# Nanobody swaps against aspartate 1-decarboxylase

Our target is bacterial aspartate 1-decarboxylase: MLRCFLRAKIHRAMLTGADRDYIGSISIDPALLRAADIAPFEQVDVYNVDNGERLTTYAIEGKPGEICLNGAAACKGEPGQRVIIAAYAYLTPEDVPALAPRVVICGPGNVMIAPQ

Our starting nanobody, numbered sequentially rather than by an antibody scheme, is: EVQLVESGGGLVQPGGSLRLSCAASGFSSFSDANIGWVRRAPGKGEELVAYIRIYNGLTDYADSVKGRFTISADISKNTAYLQMNSLRVEDTAVYYCAKAGEYSGGTLAHWGQGTLVTVSS

Every structure and every effect on binding here is computed, not measured.

## L58Y

We begin in the binder's CDR2, where L58 rests against the target's M14, T16 and P79. Applied to the starting design, L58Y is predicted to disfavor binding. The candidate cannot be placed reliably on the target, so we can only infer that tyrosine is too bulky or polar for this patch.

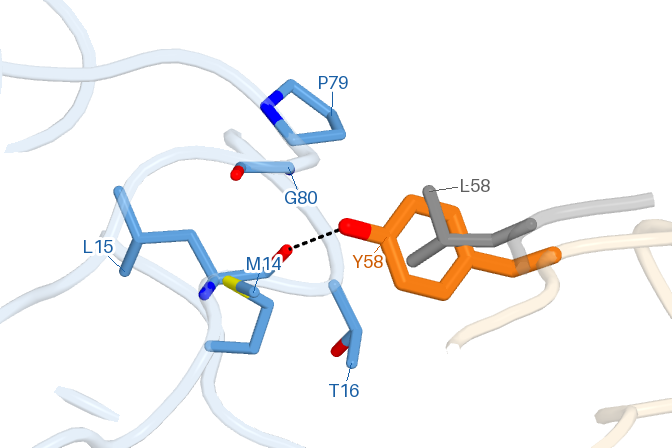
Here is L58Y, with the old side chain gray, the new one orange, and target residues including M14, T16 and P79 blue. These views use one predicted model apiece and draw its polar contacts as dashes; the text follows the consensus of the predictions, so the two can differ.

## S104N

Over in CDR3, S104 just grazes the target's A31. According to the prediction, the S104N candidate binds about as well as the current lead, still our starting design. Asparagine makes a hydrogen bond to the target's R34, but that may simply replace bonds to water. We keep serine.

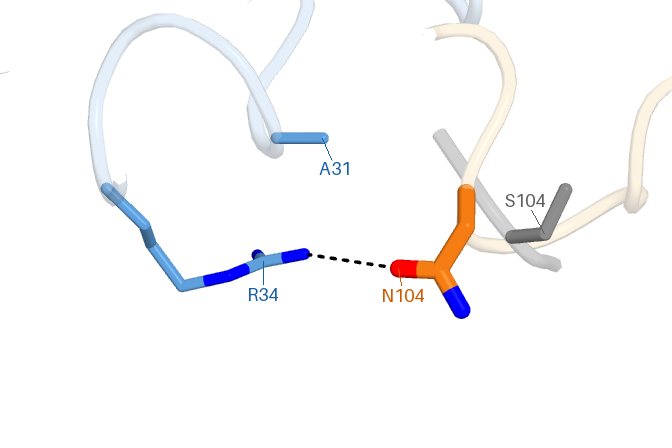
S104N is shown with the target's A31 and R34.

## Y51A

Back in CDR2, Y51 lies against the target's P108, G109 and V111. With Y51A in place, the binder is expected to hold the target more loosely. No dependable pose emerges. Presumably a methyl group cannot cover the surface that the ring does.

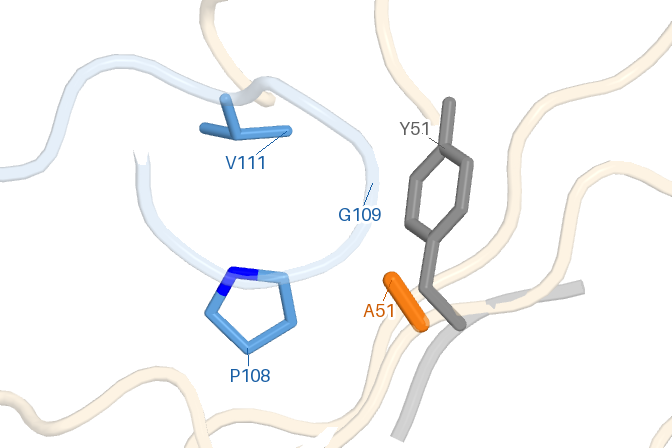
Y51A appears beside the target's P108, G109 and V111.

## N56Y

In the same loop, N56 only brushes the target's T16. The N56Y candidate is forecast to show weaker binding than the current lead. Its placement is uncertain, and such a light original contact does little to explain the loss.

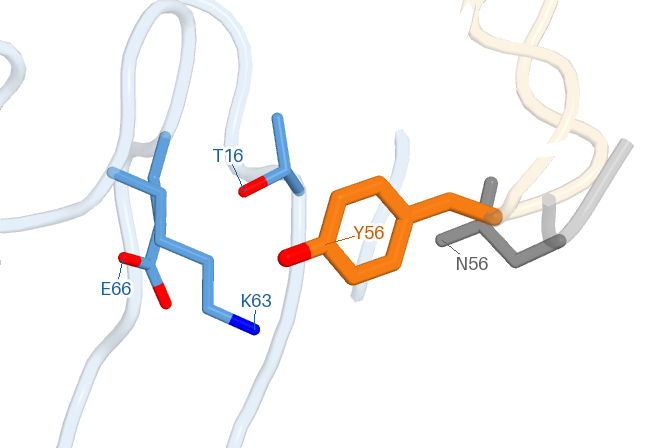
We see N56Y with the target's T16, K63 and E66.

## G106A

Now take G106 in CDR3, whose backbone hydrogen-bonds to the target's D29. Upon G106A, the complex is predicted to form far more readily, and this candidate becomes the current lead.

Alanine keeps the D29 bond, nestles against the target's L32 and M112, and makes a backbone-to-backbone hydrogen bond with M112. Nearby, the binder's G105 gains a backbone bond to the target's D29, and the binder's L108 meets the target's V111. The methyl group probably fills a small hydrophobic space, while alanine's stiffer backbone may steady the whole loop.

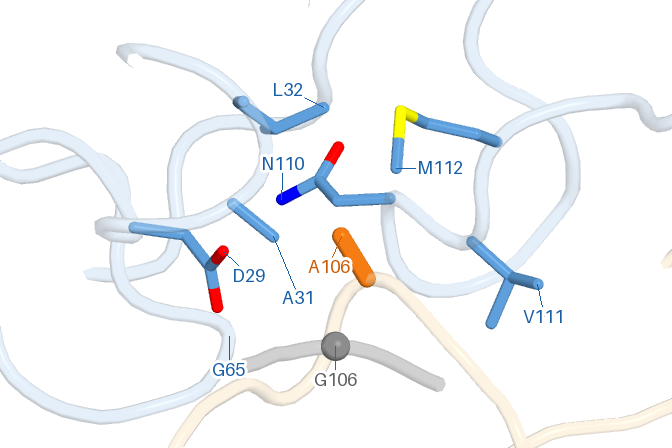
G106A is drawn among target residues including D29, L32, V111 and M112.

## L108Y

Let's follow that contact between CDR3's L108 and the target's V111. Applied to the current lead, L108Y strongly disfavors binding in the prediction. We get no trustworthy pose to inspect. Either the ring or its hydroxyl could be responsible, and this swap alone cannot separate them.

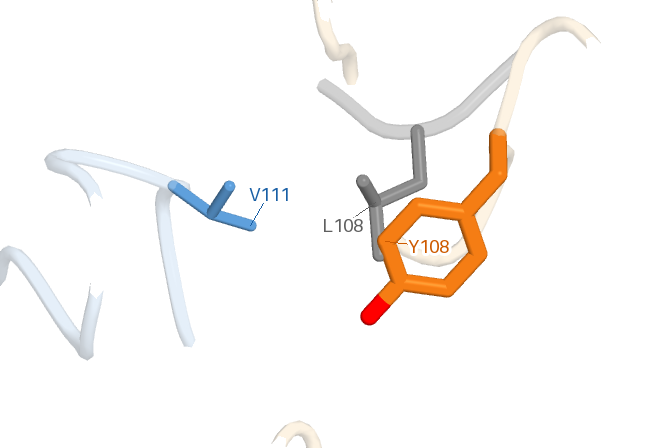
L108Y is shown next to the target's V111.

## G101F

Earlier in CDR3, G101 makes only glancing contact with the target's P64. According to the prediction, the G101F candidate binds worse than the current lead. The ring finds no lasting partner on the target, so the loop may be giving up glycine's flexibility for nothing in return.

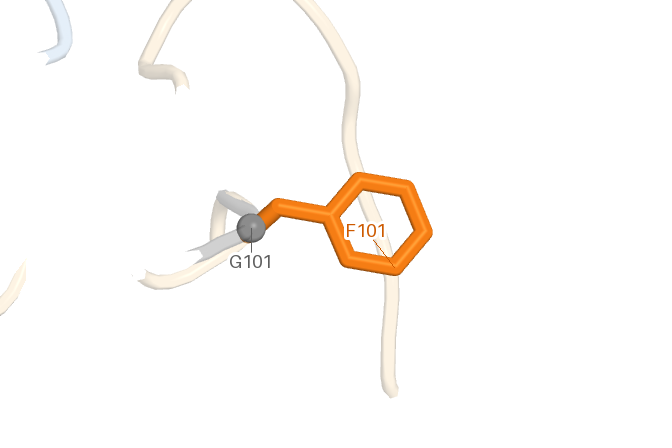
G101F appears with no target residue close enough to draw.

## S104P

We return to the binder's S104, which in the current lead hydrogen-bonds to the target's D29. Once we make S104P, the binder is expected to hold the target much more loosely. Its position on the target is unresolved. Proline removes the hydroxyl and constrains the backbone, and either could upset this loop.

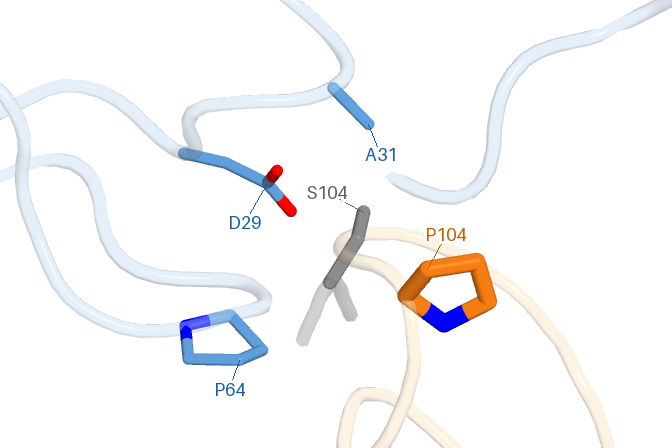
Here is S104P with the target's D29, A31 and P64.

## S104F

What about an aromatic ring in place of that same D29-bonded serine? The S104F candidate is predicted to show far weaker binding than the current lead. Again there is no reliable pose. Like proline, phenylalanine cannot make a side-chain hydrogen bond, which suggests a shared cause.

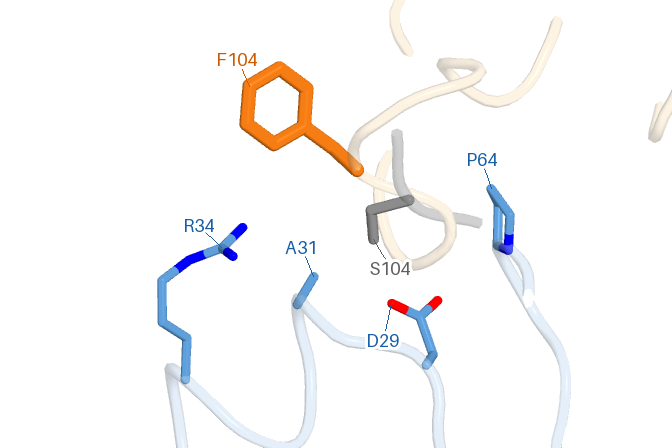
S104F sits with the target's D29, A31, R34 and P64.

## S104W

S104W trades that serine, with its bond to the target's D29, for a larger ring bearing an NH donor. Upon this swap, the modelled complex forms much less readily, and no convincing arrangement emerges. Asparagine is tolerated here, though only tested before G106A, so the position probably needs something both compact and polar.

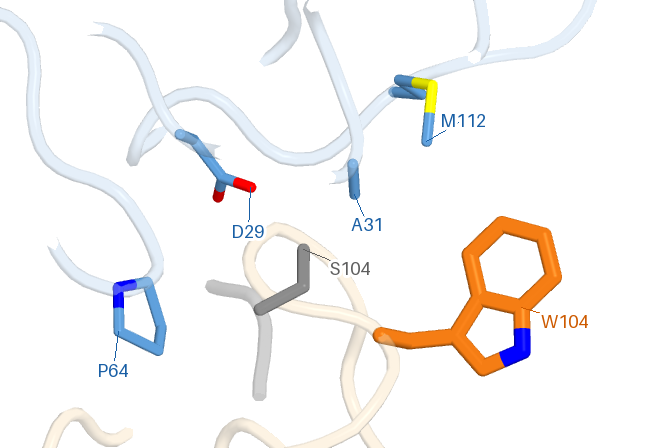
S104W is drawn with the target's D29, A31, P64 and M112.

## G105K

Next door, the binder's G105 bonds to the target's D29 through its backbone. Applied to the current lead, G105K is computed to disfavor binding.

Lysine lies against the target's P64 and G65, and the D29 bond disappears. The binder's R53 shifts its hydrogen bond from the backbone of the target's P64 to that of G109, while framework residue K66 approaches the target's R82, another positive charge. The lost bond and this repulsion may both contribute.

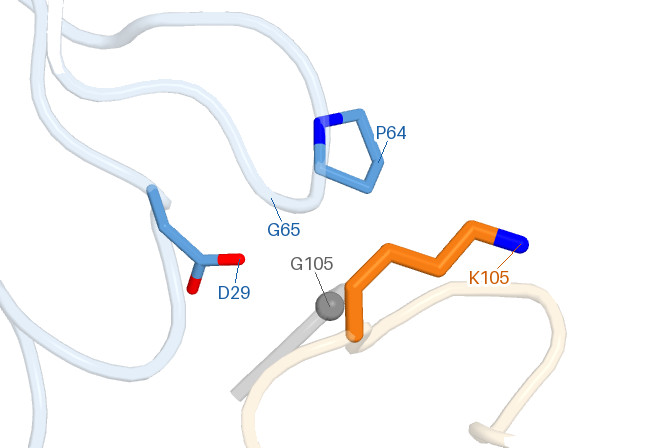
We see G105K with the target's D29, P64 and G65.

## R53F

Now consider R53 itself, in CDR2, which touches the target's T16 and hydrogen-bonds to the backbone of P64. According to the prediction, the R53F candidate binds better than the current lead, so we carry it forward alongside G106A.

Phenylalanine gives up the hydrogen bond but settles against the target's M14, T16, G65 and G109. Glycines leave the target's backbone exposed, and a flat ring plausibly covers that uncharged surface better than a flexible, charged arginine does.

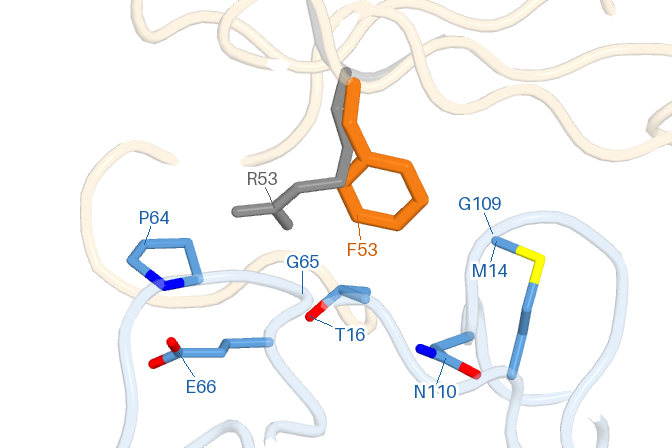
R53F appears among target residues including M14, T16, P64, G65 and G109.

## L108F

Back in CDR3, L108 still leans on the target's V111. With L108F in place, the binder is expected to hold the target much as before, and we keep leucine. Phenylalanine retains the V111 contact. A ring evidently fits, which points to the hydroxyl as tyrosine's problem, although the lead has changed between these candidates.

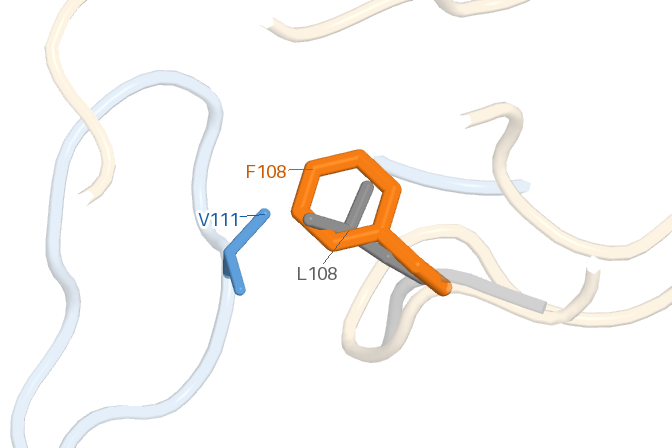
Here is L108F beside the target's V111.

## A106Y

The binder's A106 touches the target's L32 and M112, with backbone bonds to D29 and M112. The A106Y candidate is predicted to show weaker binding than the current lead.

Tyrosine reaches the target's A31 and M112 but loses L32 and those backbone bonds. A hydrogen bond from N34, in CDR1, to the backbone of the target's P64 also goes. The space seems to suit a methyl group, with glycine underfilling it and tyrosine pushing the loop away.

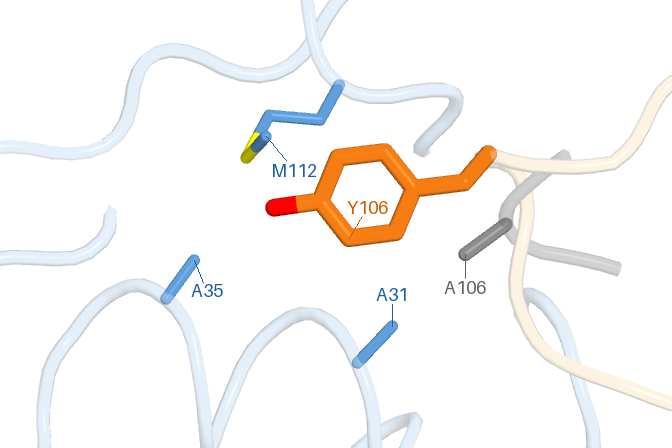
A106Y is shown with the target's A31, A35 and M112, the old binder laid onto the new pose.

## Y51F

Y51F removes just the hydroxyl from the CDR2 ring covering the target's P108, G109 and V111. Upon this swap, the modelled complex forms about as readily, and tyrosine stays. Phenylalanine keeps those contacts, although the binder's N34 loses its bond to the target's P64. Set beside Y51A, this suggests that the ring does the work.

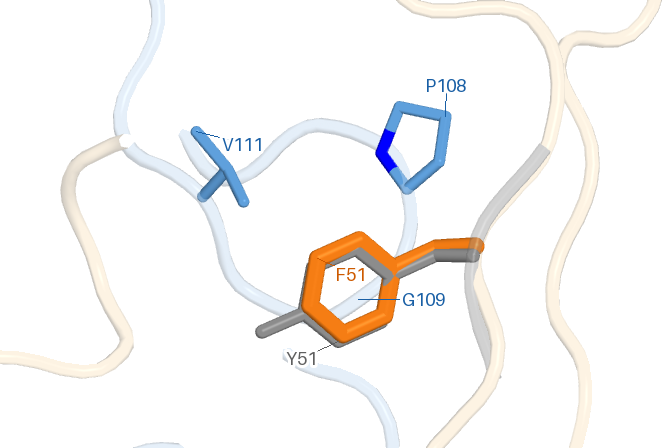
Y51F is drawn with the target's P108, G109 and V111.

## G105H

Now histidine replaces CDR3's G105, whose backbone bonds to the target's D29. Applied to the current lead, G105H is predicted to disfavor binding. Like lysine, histidine trades that bond for contact with the target's P64 and G65, and here the binder's N34 also loses its P64 bond. Such different side chains behaving alike suggests that the loop needs glycine's shape to reach D29.

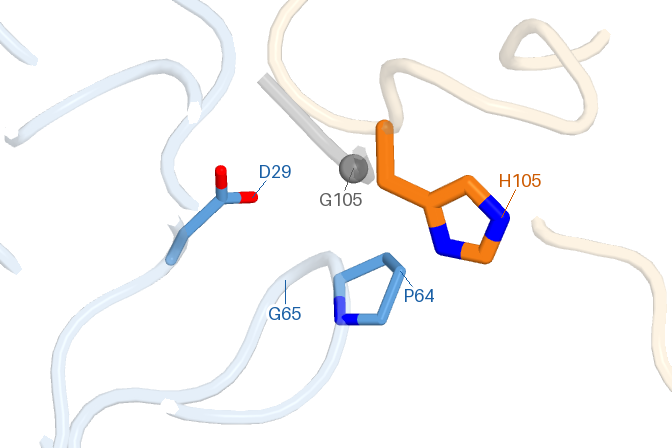
G105H appears with the target's D29, P64 and G65.

## Y55T

In CDR2, Y55 merely skims the target's T16. According to the prediction, the Y55T candidate binds about as well as the current lead, which we keep. Threonine makes no persistent contact, and the binder's N34 and N56 lose their bonds to the target's backbone at P64 and T16, respectively. Neither the ring nor those bonds appear essential.

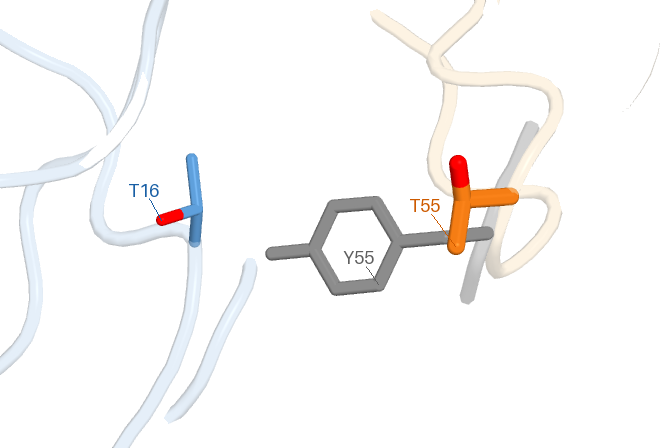
We see Y55T near the target's T16.

## G106A/R53F

Our best design overall is G106A/R53F, predicted to bind far better than the start, with moderate confidence in its modelled interface.

Its sequence is: EVQLVESGGGLVQPGGSLRLSCAASGFSSFSDANIGWVRRAPGKGEELVAYIFIYNGLTDYADSVKGRFTISADISKNTAYLQMNSLRVEDTAVYYCAKAGEYSGATLAHWGQGTLVTVSS

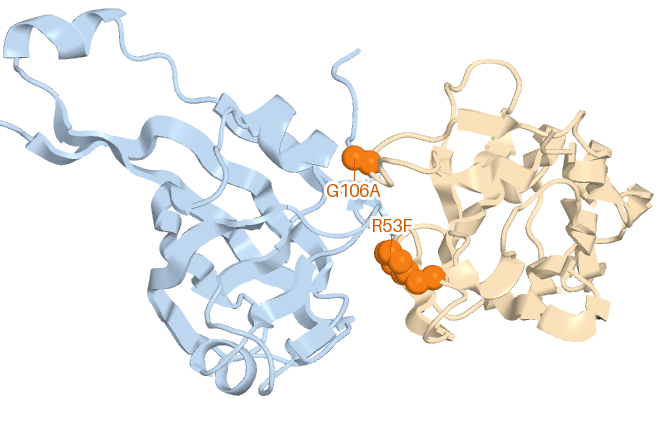
The whole complex shows the target in pale blue, the binder in pale orange, and the G106A/R53F side chains as orange spheres.

So what does this target want? In CDR3, the predictions favor small residues that hydrogen-bond to the target's D29: serine at 104, glycine at 105 and alanine at 106, which also fits against the target's L32 and M112. At binder position 108, either leucine or phenylalanine suits the target's V111.

In CDR2, they favor an aromatic ring at 51 over the target's P108, G109 and V111, with phenylalanine at 53 and leucine at 58 against its M14 and T16. The binder's framework L48 also touches the target's P108 and V111, and the binder's D60 forms a salt bridge with the target's R82, though no swap tests either.

The predictions argue against stripping the binder's ring at 51, placing tyrosine at 56, 58 or 108, putting proline at 104, or adding bulky side chains at 101 and 104 through 106. They favor nonpolar contact that fits the available space and leaves the hydrogen bonds to the target's D29 intact.